# Fitting a nanobody to a DUF4440 domain-containing protein

The site on this Acidobacteriaceae DUF4440 domain-containing protein posed a problem of mixed chemistry. Its helical face set small nonpolar side chains among glutamates, glutamines and arginine, with a strand and loops nearby. A binder had to cover the nonpolar patches without leaving the polar groups unpaired.

Target sequence: MHVKKHSLKEQVEALEEQWRVAQLAGDTGTMGKMLSDDYVGISMTGEVDTKAQQLRRVTDRRMVLTKIELSDMKVKLVGAVAIVTSQAQVEGTNDGISVQGTYRYTRIYRHLPTGQWRITSFEATREHHHRHDGQTADSQVPPVAPGEPQPATESK

Starting nanobody (VHH): QVQLVESGGGLVQAGGSLRLSCAASGLTLSEGGSGWFRQAPGKEREFVAAIFPFDLTAYADSVKGRFTISRDNSKNTQYLQMNSLKPEDTAVYYCAARPYRSGSGYGTFSYWGQGTQVTVSS

In silico complex, binder last:
């Protein structure tokens, strides 16, 4: 008998990566298989979406994400539910408006009796941090590794 | 040292099929994500397909239904079966992989092969 609980968090981490890649690729077939039929989520711009509305947003090119970089991912198992939180660096547009920024993601997965998982909800909250006052994430930070080109600090 | 070695590229007529292989050493493909990207001359590299732990997959819309990614864990090798090939599929195909990073989530693909040319003639 394999240890199902050890792999449950790993399964959900892999599913979160599958979703990230599918969303960047516009892979609505994969997204549709991953979403629960009773999914309800909140878009990055505050709209409440059903499964069909979420998929339509991608199909209609209303939301086009060009970068999603996840970090600080945590998975908490609560009965048949996995709560996944992560930090996301996002680039893209929603209805023509930039959604670029740093977000805190929450995605909720339900573990089915069949052993499969389905996404039941999602929301993202835009983070506030010191870089809001004029320096963005794409500003060159002083070198963190020797030997990297660093044009802004090369004068020394 | 991680190595990813592609094979199976070549010249094929439109409508034909090819199977690409990518043998990995220095990492275990089943523990992280792996996949294929392609780059045509003068274009940016684009995502084609990925396979993750537990055989989860994702595909670019342009190849959905025609391409199938798979993995043979006993050989530490991933495959891309390409059917119904079109001239637009002509590109250098790159195998890519990312290691699993517990507690931090997945990063970008960190390891890349040298590429294998696929040419689809009309």
């Amino acid at each position: 008998m394999h240890v199902k609980k050890h792999s449950l968090k790993e399964q959900v981490e892999a599913l979160e990566e599958q979703w990230r890649v599918a969303q960047l690729a516009g892979d609505t077939g994969t997204m549709g298989k991953m979403l629960s039929d009773d999914y309800v989520g909140i878009s990055m711009t505050g709209e409440v979406d059903t499964k069909a509305q979420q998929l339509r947003r991608v199909t209609d090119r209303r939301m086009v994400l060009t970068k999603i970089e996840l970090s600080d991912m945590k998975v908490k198992l609560v009965g048949a539910v996995a709560i996944v939180t992560s930090q996301a660096q996002v680039e893209g547009t929603n209805d023509g408006i930039s959604v670029q920024g740093t977000y805190r993601y929450t995605r909720i997965y339900r573990h089915l009796p069949t052993g499969q998982w389905r996404i039941t909800s999602f929301e993202a909250t835009r983070e506030h941090h010191h870089r809001h006052d004029g320096q963005t994430a794409d500003s060159q930070v002083p070198p963190v590794a020797p030997g990297e080109p660093q044009p802004a600090t090369e004068s020394k | 040292q991680v190595q990813l070695v592609e094979s199976g590229g070549g010249l094929v007529q439109a409508g034909g099929s090819l199977r690409l292989s990518c043998a990995a050493s220095g990492l275990t493909l089943s523990e992280g994500g792996s996949g294929w990207f392609r780059q045509a001359p003068g274009k940016e590299r684009e995502f084609v397909a990925a396979i993750f732990p537990f055989d989860l997959t994702a595909y670019a819309d342009s190849v959905k239904g025609r391409f199938t990614i798979s993995r043979d864990n006993s050989k530490n090798t991933q495959y891309l079966q390409m059917n119904s090939l079109k001239p637009e599929d002509t590109a250098v195909y790159y195998c890519a992989a990312r290691p699993y990073r517990s507690g931090s989530g997945y990063g970008t693909f960190s390891y890349w092969g040298q590429g294998t040319q696929v040419t689809v003639s009309s």

All structures and binding effects described here were computed, and however reasonable they look, none was measured. Residues are numbered sequentially along each chain, not by an antibody scheme. Every substitution was in the binder, and each variant was built on the running best, initially the starting nanobody, and compared with it.

## 1. Phe52Thr

The binder's Phe52, in CDR2, lay against the target's Glu17, Gln18 and Val21. Threonine was predicted to destabilize the complex greatly, and no reliable binding arrangement emerged. Its short side chain probably could not cover the stretch of helix that the ring had spanned.

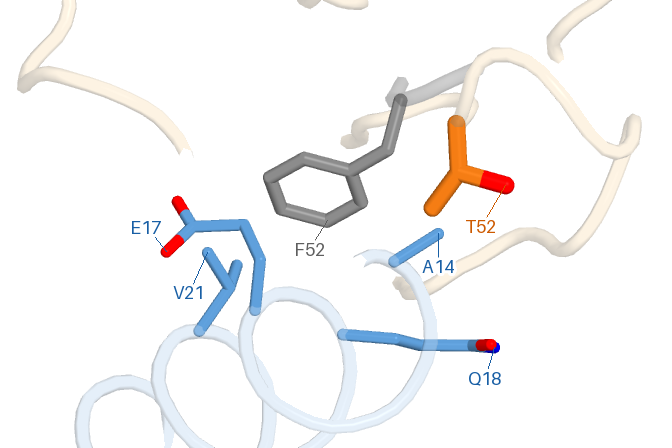
Phe52Thr near the target's Glu17, Gln18 and Val21, with the old side chain gray, the new one orange and target residues blue. Dashes in these pictures mark polar contacts in a single prediction; only those that persist from model to model count as bonds in the text.

## 2. Phe54Leu

Phe54, also in CDR2, rested on the target's Glu10, Gln11 and Ala14. The leucine variant ranked far lower and could not be placed with confidence. Leucine is also nonpolar, so the broad, flat shape of the ring seemed to matter beyond hydrophobicity alone.

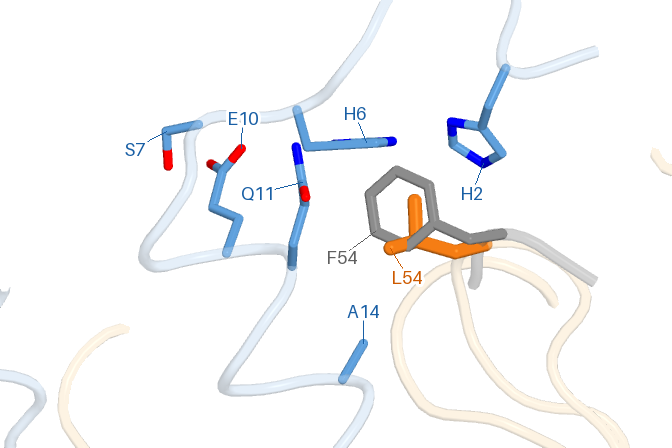
Phe54Leu beside the target's Glu10, Gln11 and Ala14.

## 3. Pro53Trp and Leu56Ser

In CDR2, Pro53 touched the target's Ala14, while Leu56 covered Ala14, Leu15 and Gln18. Together the substitutions were predicted to destabilize the complex severely, leaving its geometry uncertain. Tryptophan may have crowded the helix, or serine may have uncovered a nonpolar patch; the two effects could not be separated.

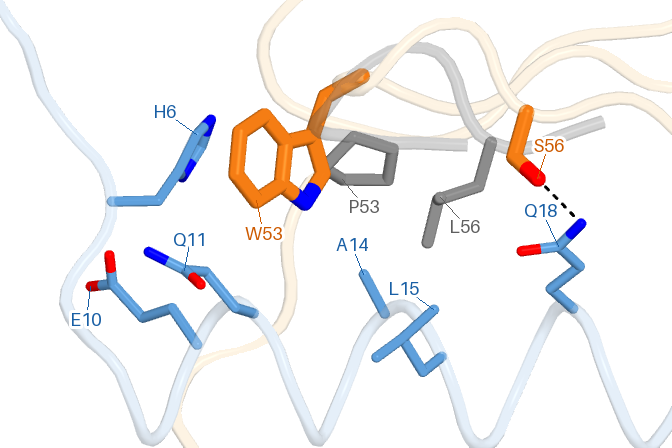
Pro53Trp and Leu56Ser with the target's Ala14, Leu15 and Gln18.

## 4. Leu56Asn

This substitution altered only Leu56, the binder's contact with the target's Ala14, Leu15 and Gln18. It ranked much lower, without a dependable placement. Asparagine is near leucine in size but, like serine, polar, which suggested that this patch favored a hydrocarbon partner.

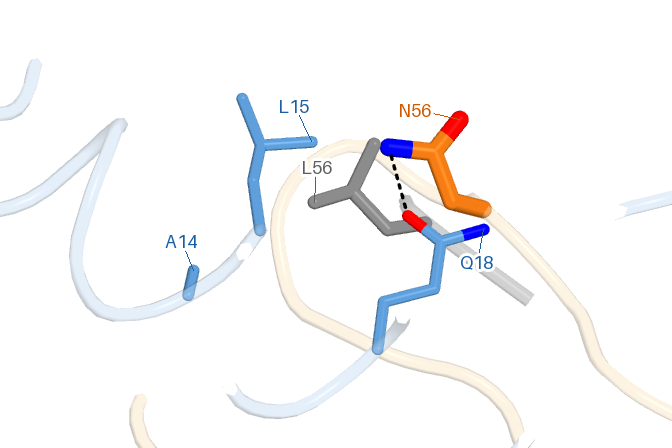
Leu56Asn facing the target's Ala14, Leu15 and Gln18.

## 5. Ser110Pro

Ser110, in CDR3, had no lasting contact with the target. Proline was predicted to stabilize the complex, and the variant became the running best.

Pro110 made no consistent contact either, but the binder shifted. Its Tyr106 left the target's Ala14, settled against Leu70 and Met73, and formed a backbone-to-backbone hydrogen bond with Leu70. Proline restricts backbone rotation, so it may have favored a loop shape that reached the strand.

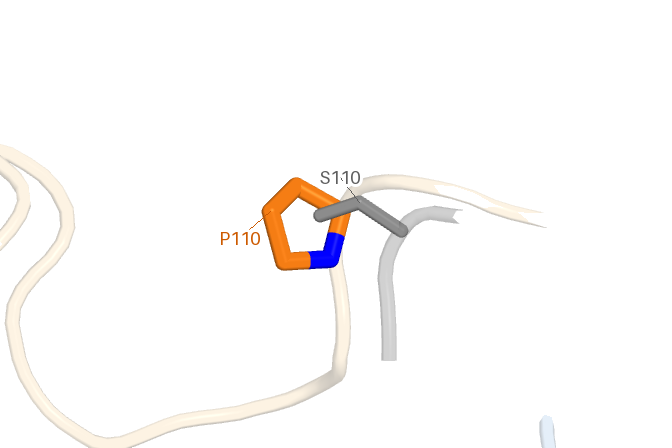
Ser110Pro, with no target residue near enough to be drawn.

## 6. Ala58Asn

The methyl group of Ala58, in CDR2, sat against the target's Val21. With asparagine, the design ranked lower. The binder moved, and Asn58 leaned on the target's Gln18, hydrogen bonding to both its side chain and its backbone. Those bonds apparently did not repay the lost Val21 contact and the cost of removing water from an amide.

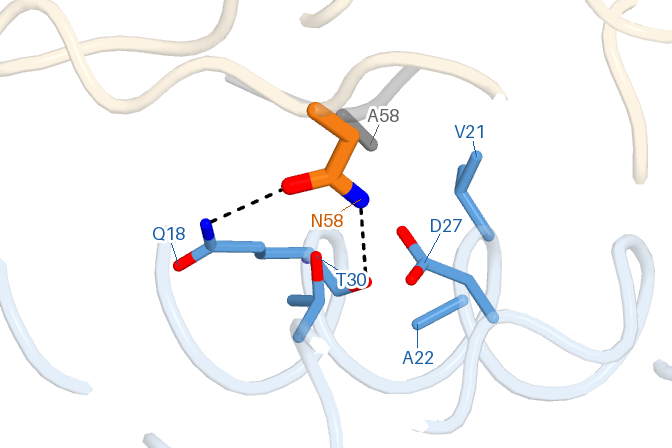
Ala58Asn near the target's Gln18 and Val21.

## 7. Thr108Pro

Thr108, in CDR3, only grazed the target's Glu69. A large stabilization of the complex was predicted for proline, which joined Pro110 in the running best. The binder repositioned, and the new ring lay against the target's Glu69 and Pro143. Added nonpolar contact and a stiffer loop could both have contributed.

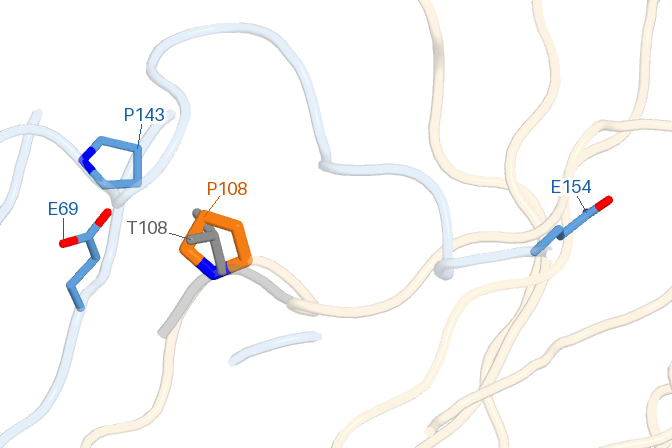
Thr108Pro beside the target's Glu69 and Pro143.

## 8. Phe52Tyr and Tyr59Asn

The binder's Phe52 covered the target's Glu17, Gln18 and Val21, and Tyr59, also in CDR2, hydrogen bonded through its backbone to the target's Asp27. The pair ranked far lower and gave no trustworthy model of the complex. Asparagine could in principle keep a backbone bond, which cast suspicion on the added hydroxyl at 52, but this variant alone could not settle it.

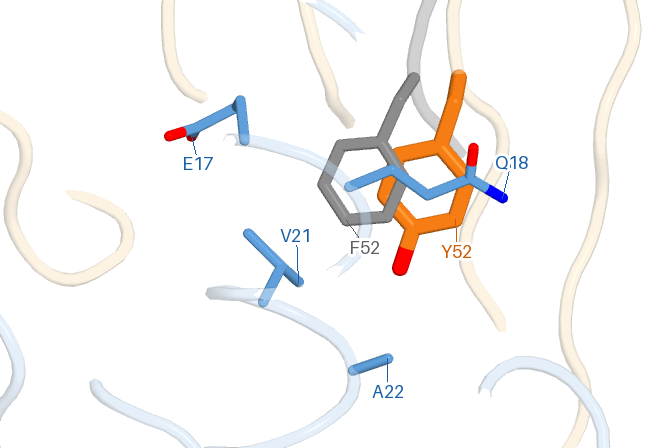
Phe52Tyr with the target's Glu17, Gln18, Val21 and Ala22.

## 9. Phe52Tyr

Here the ring lying on the target's Glu17, Gln18 and Val21 gained a hydroxyl while the binder's Tyr59 stayed. This was predicted to destabilize the complex sharply, and the placement was again uncertain. Tyrosine alone therefore sufficed for a large loss, perhaps because the hydroxyl had no room or no partner.

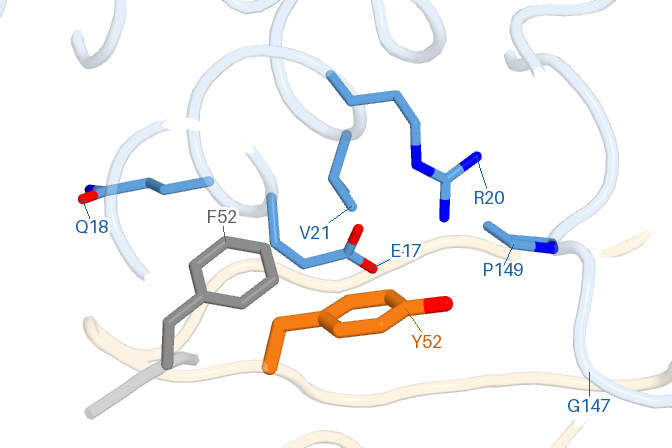
Phe52Tyr among the target's Glu17, Gln18, Arg20 and Val21.

## 10. Gly33Ser and Gly105Thr

Gly33, in CDR1, had no persistent target contact, and Gly105, in CDR3, just brushed the target's Leu70 and Ser71. The variant ranked higher, and both substitutions were carried into the running best.

Ser33 hydrogen bonded to the target's Glu17, and Thr105 rested on Glu69. As the binder shifted, its Pro108 exchanged Glu69 for Gly147 and Glu148, and its framework Phe47 reached Pro149, all three in the target's C-terminal tail. The small side chains plausibly filled unused space, though neither could be credited separately.

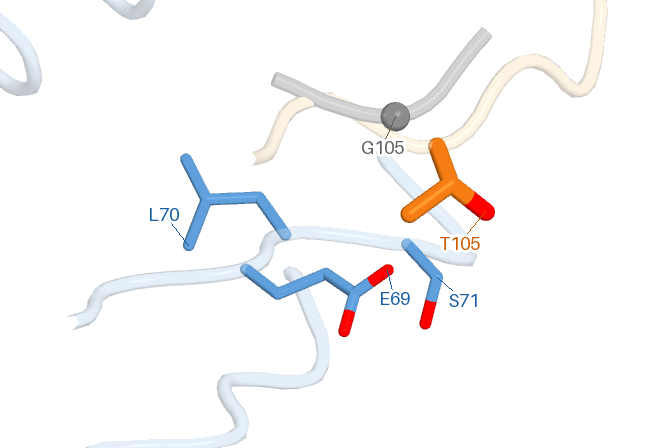
Gly105Thr next to the target's Glu69, Leu70 and Ser71.

## 11. Gly107Pro

The backbone of Gly107, in CDR3, hydrogen bonded to the target's Arg20. Proline was predicted to destabilize the complex strongly.

Pro107 held no regular contact, and the binder moved. Its Ser33, Phe47 and Thr105 lost the target's Glu17, Pro149 and Glu69, respectively. The loop may have needed the compactness or the backbone angles that glycine allows.

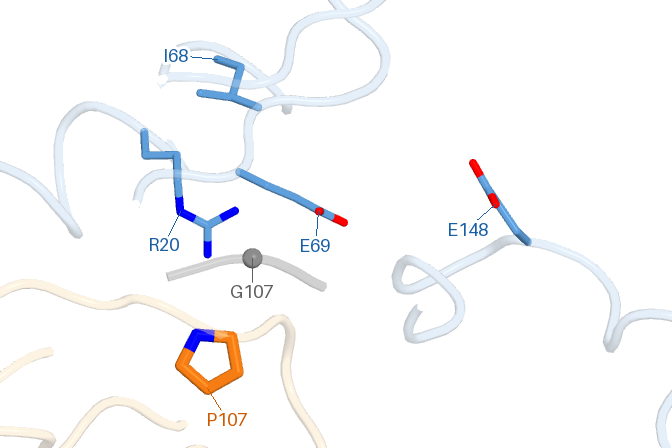
Gly107Pro near the target's Arg20, Ile68, Glu69 and Glu148.

## 12. Phe52Ser

Serine replaced the CDR2 ring that spanned the target's Glu17, Gln18 and Val21. The design ranked far below the running best, with no convincing bound arrangement. Alongside threonine and tyrosine, this suggested that the position favored a large side chain with no polar group.

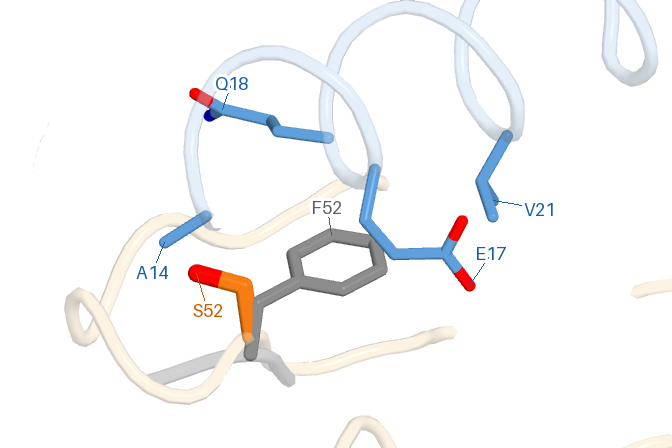
Phe52Ser, overlaid on the earlier design's pose, with the target's Glu17, Gln18 and Val21.

## 13. Pro53Tyr and Tyr106Val

The binder's Pro53 touched the target's Ala14. Its Tyr106 lay against the target's Glu17, Leu70 and Met73 and shared a backbone hydrogen bond with Leu70. The predicted destabilization was large, and the binder's position could not be established. Valine was probably too short to bridge helix and strand, but tyrosine at 53 could equally have disturbed CDR2.

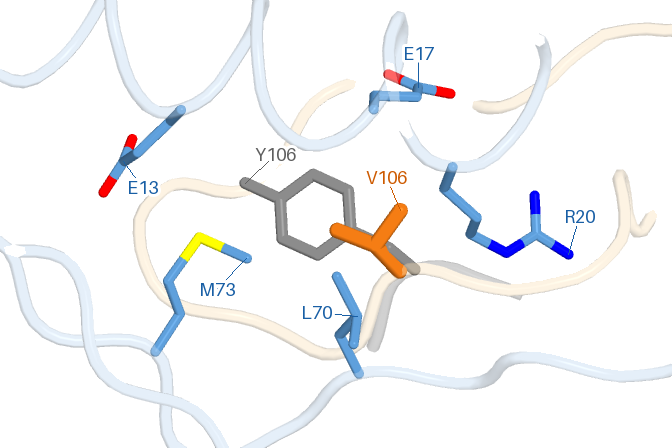
Tyr106Val with the target's Glu17, Leu70 and Met73.

## 14. Pro53Lys and Phe109Gln

The binder's Pro53 sat on the target's Ala14, and Phe109, in CDR3, made a backbone-to-backbone hydrogen bond with the target's Gly147. This combination ranked much lower.

In the shifted complex, Lys53 formed a salt bridge with the target's Glu10, while Gln109 merely skimmed Val141, Val144 and Gln150. The binder's Phe47 lost Pro149, Thr105 lost Glu69, and Tyr106 lost its bond to Leu70. One new charge pair apparently could not offset this disruption, whichever substitution caused it.

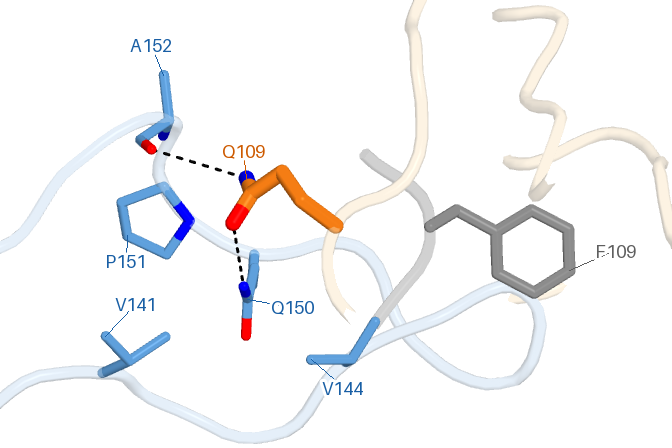
Phe109Gln, with the old binder overlaid on the new pose, near the target's Val141, Val144 and Gln150.

## 15. Tyr106Asp and Pro108Met

In CDR3, Tyr106 linked the target's Glu17 with Leu70 and Met73, and Pro108 rested on the target's Gly147 and Glu148. The substitutions were predicted to destabilize the complex.

The binder shifted, leaving Asp106 without a stable contact. Met108 lay on the target's Val21, Leu24 and Ala25 and made a backbone hydrogen bond to Arg20, while the binder's Phe47 and Trp112 lost Pro149 and Gly147. Aspartate was likely a poor match near Glu17, and methionine's new packing may have compensated in part, but neither was tested alone.

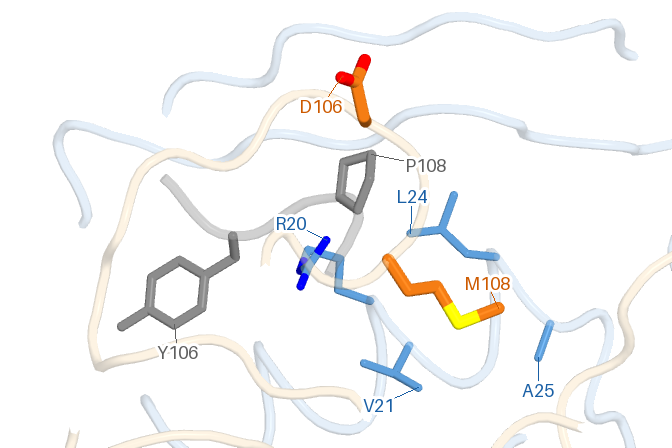
Pro108Met and Tyr106Asp, with the old binder overlaid on the new pose, beside the target's Arg20, Val21, Leu24 and Ala25.

## 16. Phe54Arg

The binder's Phe54 covered the target's Glu10, Gln11 and Ala14. Arginine ranked far lower and yielded no credible placement. Although it might have paired with Glu10, the result, like that for leucine, pointed to a preference for an aromatic ring.

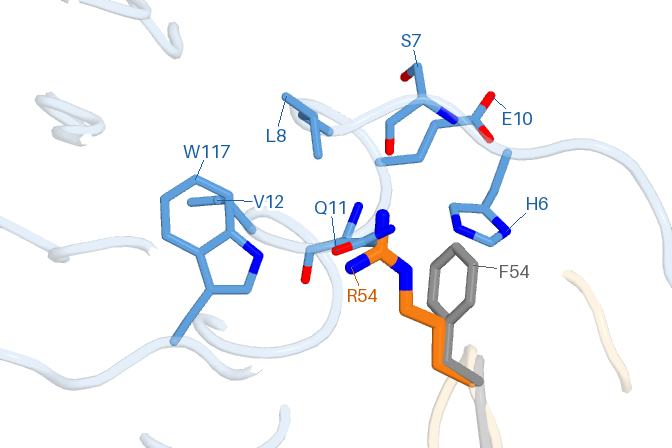
Phe54Arg, overlaid on the earlier design's pose, near the target's Glu10 and Gln11.

## 17. Gly107Arg

The binder's Gly107 met the target through its backbone hydrogen bond to Arg20. Arginine was predicted to destabilize the complex substantially.

The bond survived, but the binder's Phe47, Thr105 and Pro108 lost the target's Pro149, Glu69 and Gly147, respectively. Since proline had also fared poorly, a side chain here probably crowded or reshaped the loop.

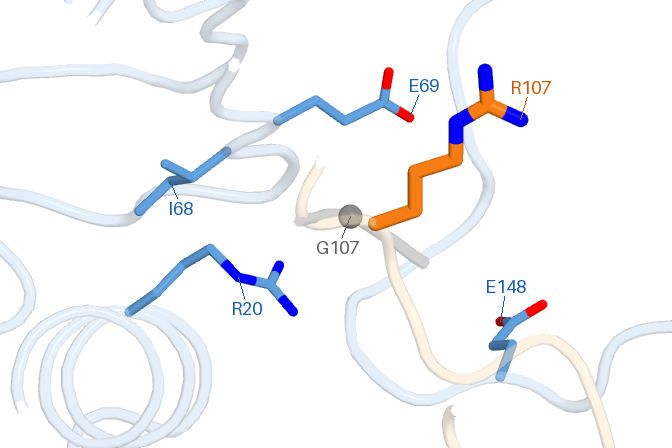
Gly107Arg near the target's Arg20, Ile68, Glu69 and Glu148.

## What the predictions favored

The best design overall came from variant 10 and carried Gly33Ser, Gly105Thr, Thr108Pro and Ser110Pro. It ranked far higher than the starting nanobody, and its interface was predicted with confidence.

Final sequence: QVQLVESGGGLVQAGGSLRLSCAASGLTLSEGSSGWFRQAPGKEREFVAAIFPFDLTAYADSVKGRFTISRDNSKNTQYLQMNSLKPEDTAVYYCAARPYRSGSTYGPFPYWGQGTQVTVSS

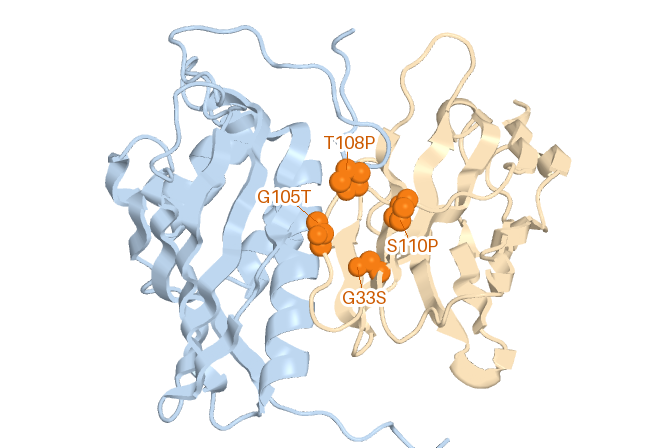
The whole final complex, with the target pale blue, the binder pale orange and side chains that differ from the start as orange spheres.

On the target's helix, from Glu10 to Val21, the predictions favored nonpolar cover from CDR2: phenylalanine at 52 and 54, leucine at 56 and a small alanine at 58. Polar contacts surrounded this core, with the binder's Ser33, Tyr100 and Lys64 meeting the target's Glu17, Glu13 and Asp27.

In CDR3, they favored prolines at 108 and 110 and glycine at 107, with Thr105 and Tyr106 reaching the target's strand. Every variant that replaced the binder's Pro53, Tyr106 or Phe109 ranked lower, though always with a second substitution present. Contacts with the target's proline-rich tail deserved caution, since such segments are often mobile.

The changes to avoid, by these predictions, were polar groups at binder positions 52, 56 and 58, loss of the ring at 54, bulk or rigidity at 107, and new hydrogen bonds or salt bridges gained at the expense of existing packing.